Engineer: A phenylalanine between two prolines marks this site on a bacterial heme-binding protein.

The target sequence is: MKMQLKSFLSTAAAVFIGLTLVSGAQADGHIKNKRVLTLDLAKKIADGCEAHYAKQTDWRPLNIAVVDDGGNLKVFRRMDNSFLMSIDIALLKANTAAGLPFPTRMVGELAFGKDGQPGLVPGIADIPGVAAFPGGLPIMTSDGQHIGAIGVSGATGDQDEECAQAGIDAVKDML

The starting 68-residue minibinder is: SDDSGLTVNEHFGRMSDKAMDLARDLLAADTEEEAEEVADAFVEKHSHAPPALLESFLRIMLFVVAQA

The two are predicted to dock like this:
């Protein structure tokens, strides 16, 4: 079982590499150029989440973390009276969403299941530094390149993710 | 840009909603051909997503599933 899965993963990767090679394999192969998240854009993303928060009623105070694609912190905003633990949880959500990159909701579903179905990859939640619940979202350019992530914590997981999405939506034309 | 008016993050969200189905189908594949068919069906279903997004999503999903 494990040997067969690893074998076809090697072949499946070759198929998908063929797809991407058609579209862009002109790099020199030793050093690559990439687009990077700027402080200016990271601030606008955090502003978008805060602007969305300001329109809500009965949300608890948030922590908002925006990181680049290496998980390096670009912007952190702590609202007054946010839970102390939600500082670290916001950073954890941001770093998880940057490192995979997947929404932290999806990580939770892979680990613990969805709609009555059991989790298929429970070990992912045991990896130190992984957040396996909603509130972290990758930031992608319009052509699908990963440049960073936003992590939000302090309200419910659904509300945290909603704020994260509002942040990304606020800058969609710049991505 | 996207063909349906969806943003890149909306495409990503749609792919993420199907992650459990994709993982289950990949784990159930008994042959290389079956795994390729699963992957090809996913590509077809999300053919309007940016190719780089689709490729990276599948690559990471294959890696994550292999850890199961």
């Amino acid at each position: 079982m494990k040997m067969q899965l690893k074998s076809f993963l090697s072949t499946a990767a070759a198929v998908f590499i063929g797809l991407t090679l058609v579209s862009g394999a002109q790099a020199d192969g030793h050093i690559k150029n990439k687009r990077v998240l700027t402080l200016d854009l990271a601030k606008k993303i955090a502003d978008g989440c805060e602007a969305h928060y300001a329109k809500q009623t009965d949300w608890r105070p948030l922590n908002i973390a925006v990181v680049d694609d290496g998980g390096n912190l670009k912007v952190f905003r702590r609202m007054d009276n946010s839970f102390l633990m939600s500082i670290d949880i916001a950073l954890l959500k941001a770093n998880t969403a940057a490192g995979l990159p997947f929404p932290t909701r999806m990580v939770g579903e892979l680990a613990f299941g969805k709609d009555g179905q059991p989790g298929l990859v429970p070990g992912i939640a045991d990896i130190p530094g992984v957040a396996a619940f909603p509130g972290g979202l990758p930031i992608m350019t319009s052509d699908g390149q990963h440049i960073g992530a936003i992590g939000v914590s302090g309200a419910t997981g659904d509300q945290d993710e909603e704020c994260a999405q509002a942040g990304i939506d606020a800058v969609k034309d710049m991505l | 840009s996207d063909d349906s008016g969806l943003t890149v993050n909306e495409h990503f969200g749609r792919m993420s909603d199907k992650a459990m189905d994709l993982a289950r189908d990949l784990l159930a594949a008994d042959t290389e051909e079956e795994a390729e068919e699963v992957a090809d069906a996913f590509v077809e279903k999300h053919s309007h997503a940016p190719p780089a997004l689709l490729e990276s999503f599948l690559r990471i999903m294959l890696f994550v599933v292999a850890q199961a």

Analyst: Every structure and outcome here is computed, so anything said about binding is a prediction with no measurement behind it.

Engineer: Each candidate is built on the best design so far, the incumbent, and compared with it. What does A19→G do in the binder's first helix?

Analyst: It ranks better and becomes the incumbent. Alanine rests against target M106, while glycine only grazes M106 and L110. Removing the methyl group may let the helix settle more comfortably, though the contacts show no clear gain.

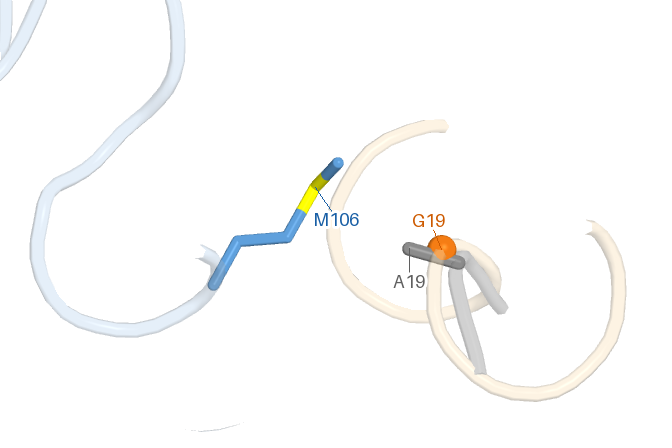
A19→G beside target M106, with the old side chain gray, the new one orange and target residues blue. These views use one predicted model apiece and draw its polar contacts as dashes; a bond that most other predictions lack is treated as absent in the text.

Engineer: And V8→H, earlier in that helix?

Analyst: Predicted affinity is lower. Valine lies against target M140 and S142. Histidine gives up M140 and hydrogen-bonds to the target backbone at T141, S142 and G144. Those bonds may not repay the cost of taking a polar ring out of water.

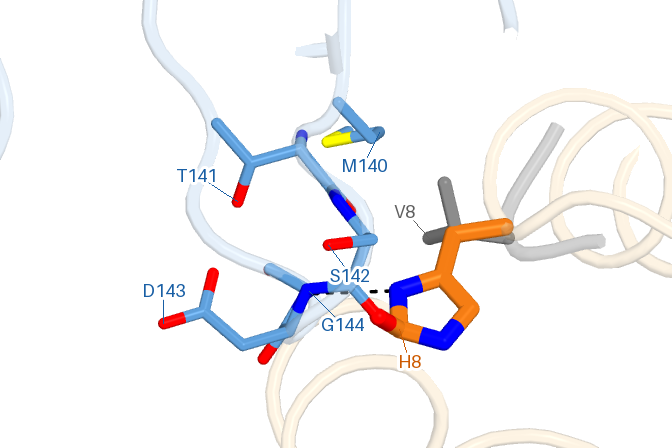
V8→H with target residues M140 through G144.

Engineer: What about V8→L?

Analyst: It ranks far worse. Valine's contacts with target M140 and S142 have no counterpart to inspect, because the binder cannot be placed reliably. Taken with histidine, this suggests the spot suits a compact side chain.

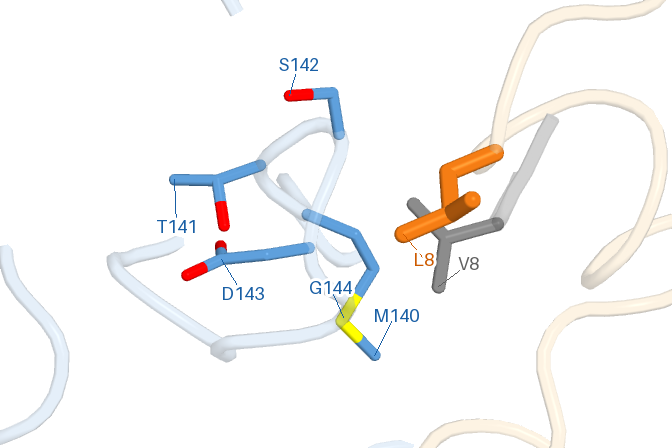
V8→L with target residues M140 through G144.

Engineer: How does D30→T fare, in the loop after the first helix?

Analyst: It is predicted to be harmless, but brings no gain and is not kept. Aspartate touches target M1 and threonine finds no lasting partner, so that contact seems dispensable.

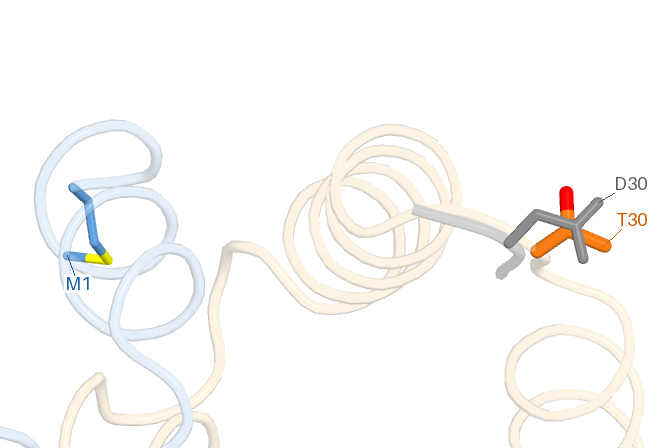
D30→T near target M1.

Engineer: And E55→D, in the third helix?

Analyst: The rank hardly moves, and the incumbent stays. Glutamate reaches target F16 and T20, whereas the shorter aspartate just brushes target L19. That reach apparently contributes little.

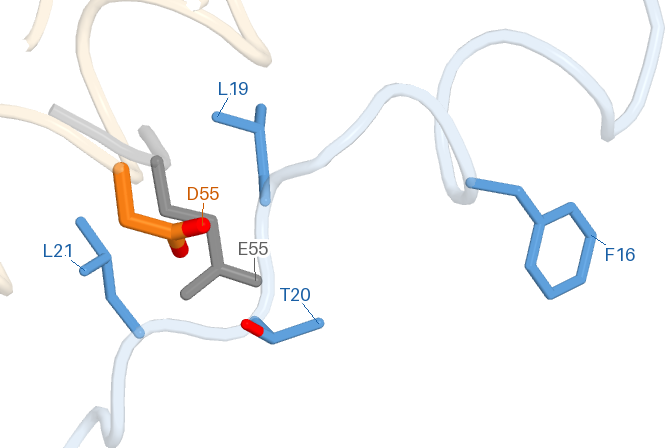
E55→D with target F16, L19, T20 and L21.

Engineer: What does L53→F do in the same helix?

Analyst: It makes a much poorer predicted binder. Leucine sits against target M140, and with phenylalanine no dependable arrangement emerges. The rigid ring may be too bulky there.

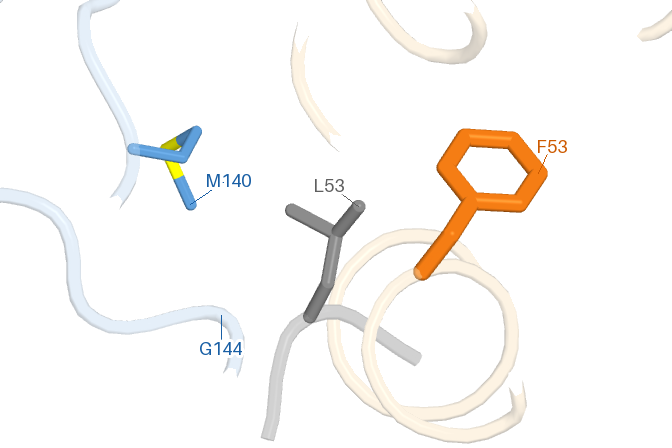
L53→F near target M140 and G144.

Engineer: And I60→T, farther along?

Analyst: This candidate ranks far higher and takes over as incumbent. Threonine keeps isoleucine's contacts with target L100 and F102, the phenylalanine between the prolines, and adds a hydrogen bond to the L100 backbone. Both side chains branch at the beta carbon, but only threonine has a hydroxyl to offer the loop's backbone, which plausibly explains the gain. Binder V64 also picks up target I124.

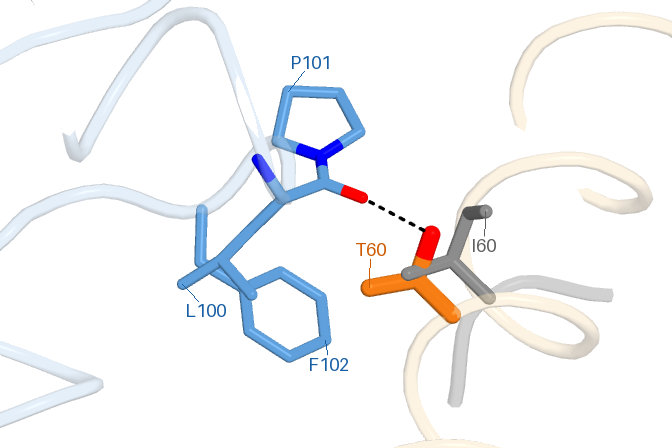
I60→T with target L100, P101 and F102.

Engineer: What about E32→L, in the second helix?

Analyst: Predicted affinity is about the same, so glutamate stays. It has no stable partner in the incumbent, while leucine meets target F8 and A12. Extra nonpolar contact there seems to earn nothing.

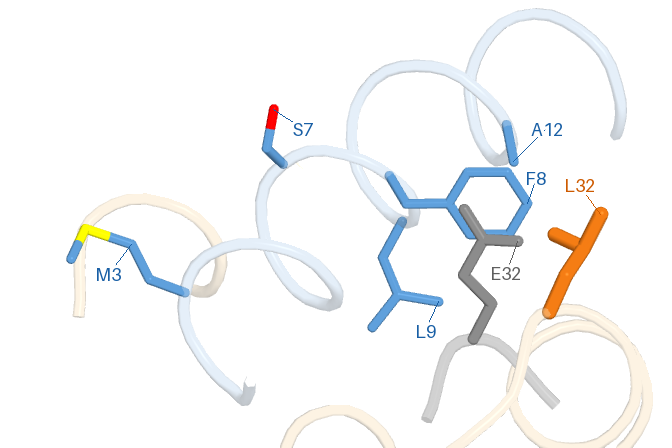
E32→L with target M3, S7, F8, L9 and A12.

Engineer: How does S16→Y/A23→F/L26→I/L53→N do, across the first and third helices?

Analyst: The set is predicted to be very harmful. Binder position 16 trades target P103 for M106 and L110. Binder F23 and I26, at formerly little-used positions, reach target F8, and binder N53 hydrogen-bonds to the backbone of target G144. The binder shifts, and its D17 loses a backbone hydrogen bond with target K114. Added bulk may displace the first helix, but no single mutation can be blamed.

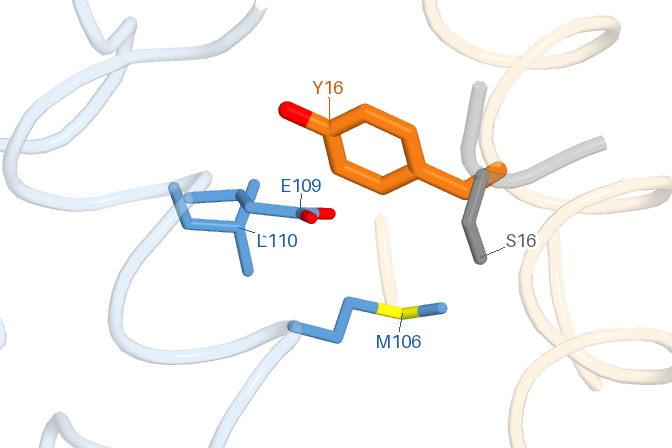
S16→Y with target M106, E109 and L110, the old binder laid onto the new pose.

Engineer: And P50→Y, in the loop before the third helix?

Analyst: It ranks far lower. Proline leans on target D143, while the tyrosine candidate gives no trustworthy placement, so there are no new contacts to interpret.

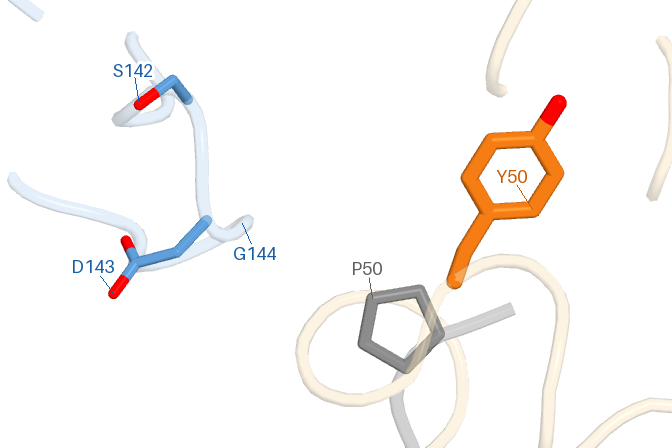
P50→Y with target S142, D143 and G144.

Engineer: What does the charge reversal E32→K do?

Analyst: The ranking is essentially unchanged, and the incumbent stands. Neither side chain holds on to the target, so charge here appears unimportant.

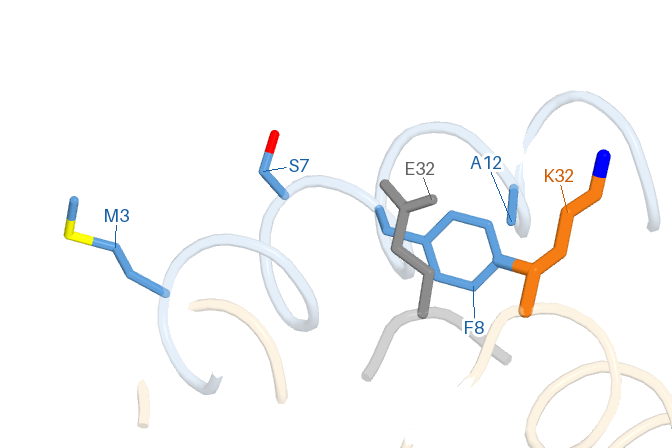
E32→K with target M3, S7, F8 and A12.

Engineer: And P50→K?

Analyst: Predicted affinity is much lower. Lysine still touches target D143, and despite their opposite charges no salt bridge appears. The contacts don't explain the drop. Since tyrosine also fares badly, proline's rigidity may be shaping the binder's loop.

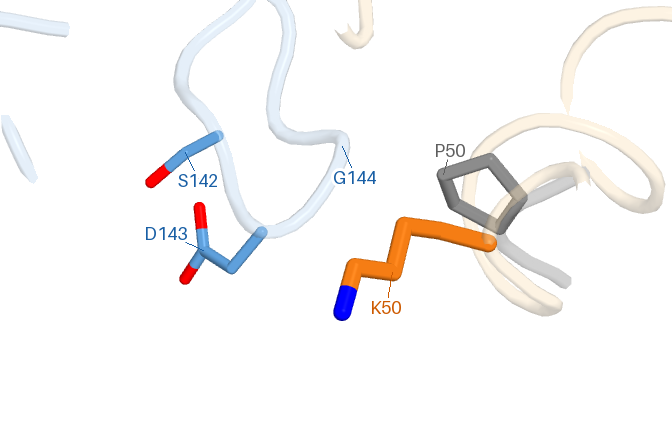
P50→K with target S142, D143 and G144.

Engineer: What about L27→F/E32→Q/A35→S/A66→K, spread over all three helices?

Analyst: That candidate ranks worse. Phenylalanine keeps leucine's contact with target L120, and the other three positions have no persistent partner before or after. The binder moves, its S16 leaving target P103 and its M20 leaving target G113. Which mutation causes this is unclear.

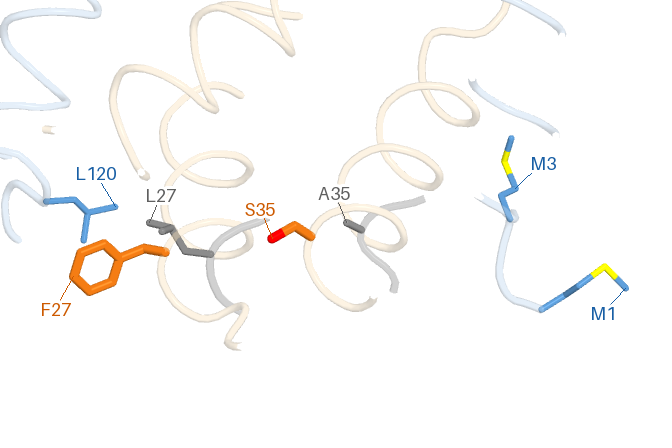
L27→F/A35→S with target M1, M3 and L120.

Engineer: How does R24→I fare, in the first helix?

Analyst: It is a poorer predicted binder. Arginine skims target Q117 and L120, while isoleucine presses against Q117. A long, polar side chain may suit that glutamine better than one that cannot hydrogen-bond.

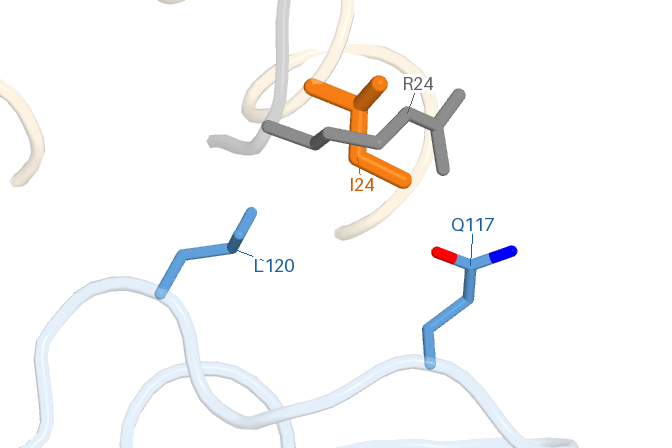
R24→I near target Q117 and L120.

Engineer: And E32→Y?

Analyst: It ranks about level with the incumbent and is not adopted. Tyrosine reaches target F8 and T11 where glutamate has no steady contact. As with leucine, touching the target's N-terminal stretch brings no evident benefit.

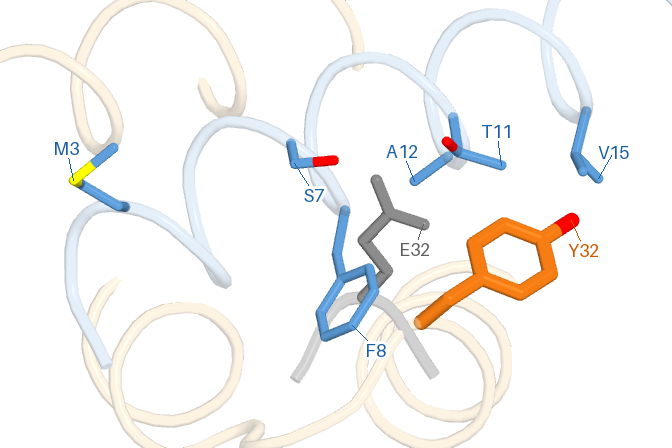
E32→Y with target residues including F8, T11, A12 and V15.

Engineer: What does L27→Y do, late in the first helix?

Analyst: It is predicted to be harmless, though leucine is retained. Either side chain lies on target L120. Nearby, binder R24 gains contact with target Q117 and L120 while binder M20 loses target E109 and G113, changes that may cancel out.

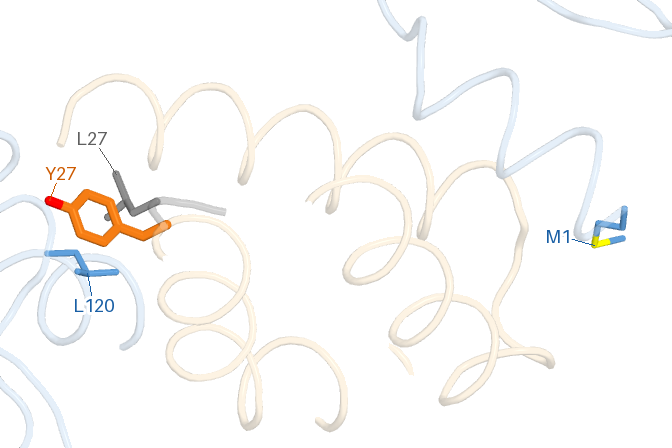
L27→Y near target M1 and L120.

Engineer: And F12→L/S16→A/E55→D/S56→T, in the first and third helices?

Analyst: The combination is predicted to be helpful and becomes the incumbent. Binder L12 keeps target P103 and P138 but releases M140, which binder V8 now touches. Binder A16 adds target M106 to serine's contact with P103, a sensible match of nonpolar groups. Binder T56 exchanges serine's hydrogen bond to target H146 for contact with P101. Position 55 stays unengaged, and E55→D alone is neutral on an earlier incumbent, so the gain probably lies among the other three.

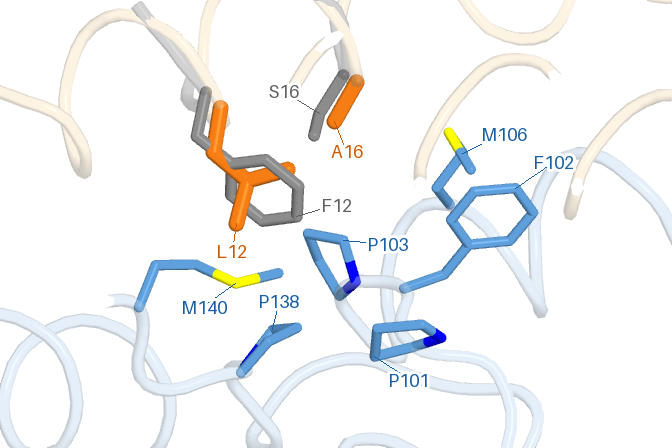
F12→L/S16→A with target P101, F102, P103, M106, P138 and M140.

Engineer: What about D17→E/G19→I/F57→M/A68→V, in those helices and the binder's tail?

Analyst: It ranks far worse. Binder E17 loses aspartate's backbone hydrogen bond with target K114, and binder I19 pushes against target M106 and L110, which glycine only grazes. Binder M57 keeps target F102 and M106, while binder V68 keeps target V121 and adds a backbone hydrogen bond with K2. The whole binder shifts. Crowding at position 19 would fit glycine's advantage over alanine, but the mutations cannot be separated.

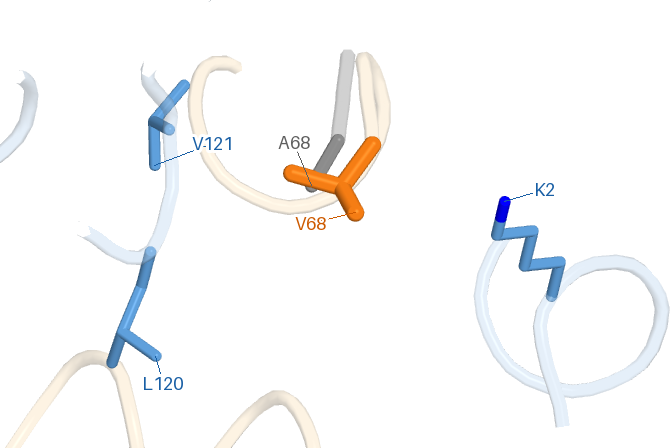
A68→V with target K2, L120 and V121, the old binder laid onto the new pose.

Engineer: Which design comes out best overall?

Analyst: The one carrying F12→L/S16→A/A19→G/E55→D/S56→T/I60→T. It ranks far better than the start, and its interface is predicted with confidence.

Its sequence is: SDDSGLTVNEHLGRMADKGMDLARDLLAADTEEEAEEVADAFVEKHSHAPPALLDTFLRTMLFVVAQA

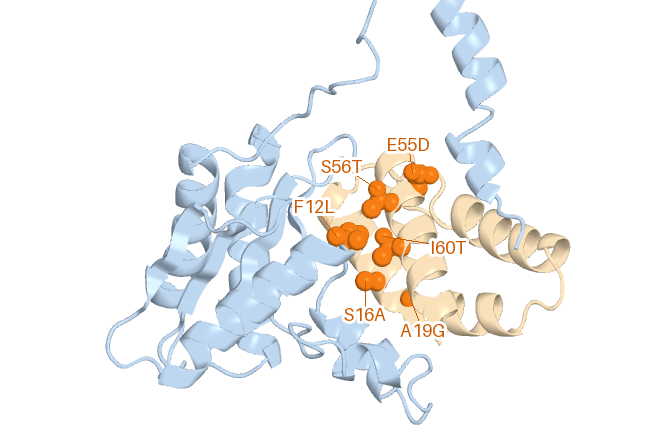
The whole final complex, with the target pale blue, the binder pale orange and side chains that differ from the start as orange spheres.

Engineer: So what does this target want from a binder?

Analyst: The predictions favor two helices with a mostly nonpolar face. In the binder's third helix, F57, T60 and M61 gather around target F102, with T60 also bonding to the backbone of target L100, the clearest gain from a single mutation. In the first helix, L12 and A16 cover target P103, M20 lies across target L110 and L120, and glycine is preferred at 19. Toward the edges, the predictions favor compact V8 and L53 at target M140, P50 beside target D143, and polar D17 and R24 facing target K114 and Q117.

They argue against enlarging binder positions 8 or 53, replacing P50, or putting isoleucine at 24. Bulk at 16 and 19 is also suspect, though that evidence comes from combined mutations. Added contacts with the target's N-terminal stretch bring no predicted benefit.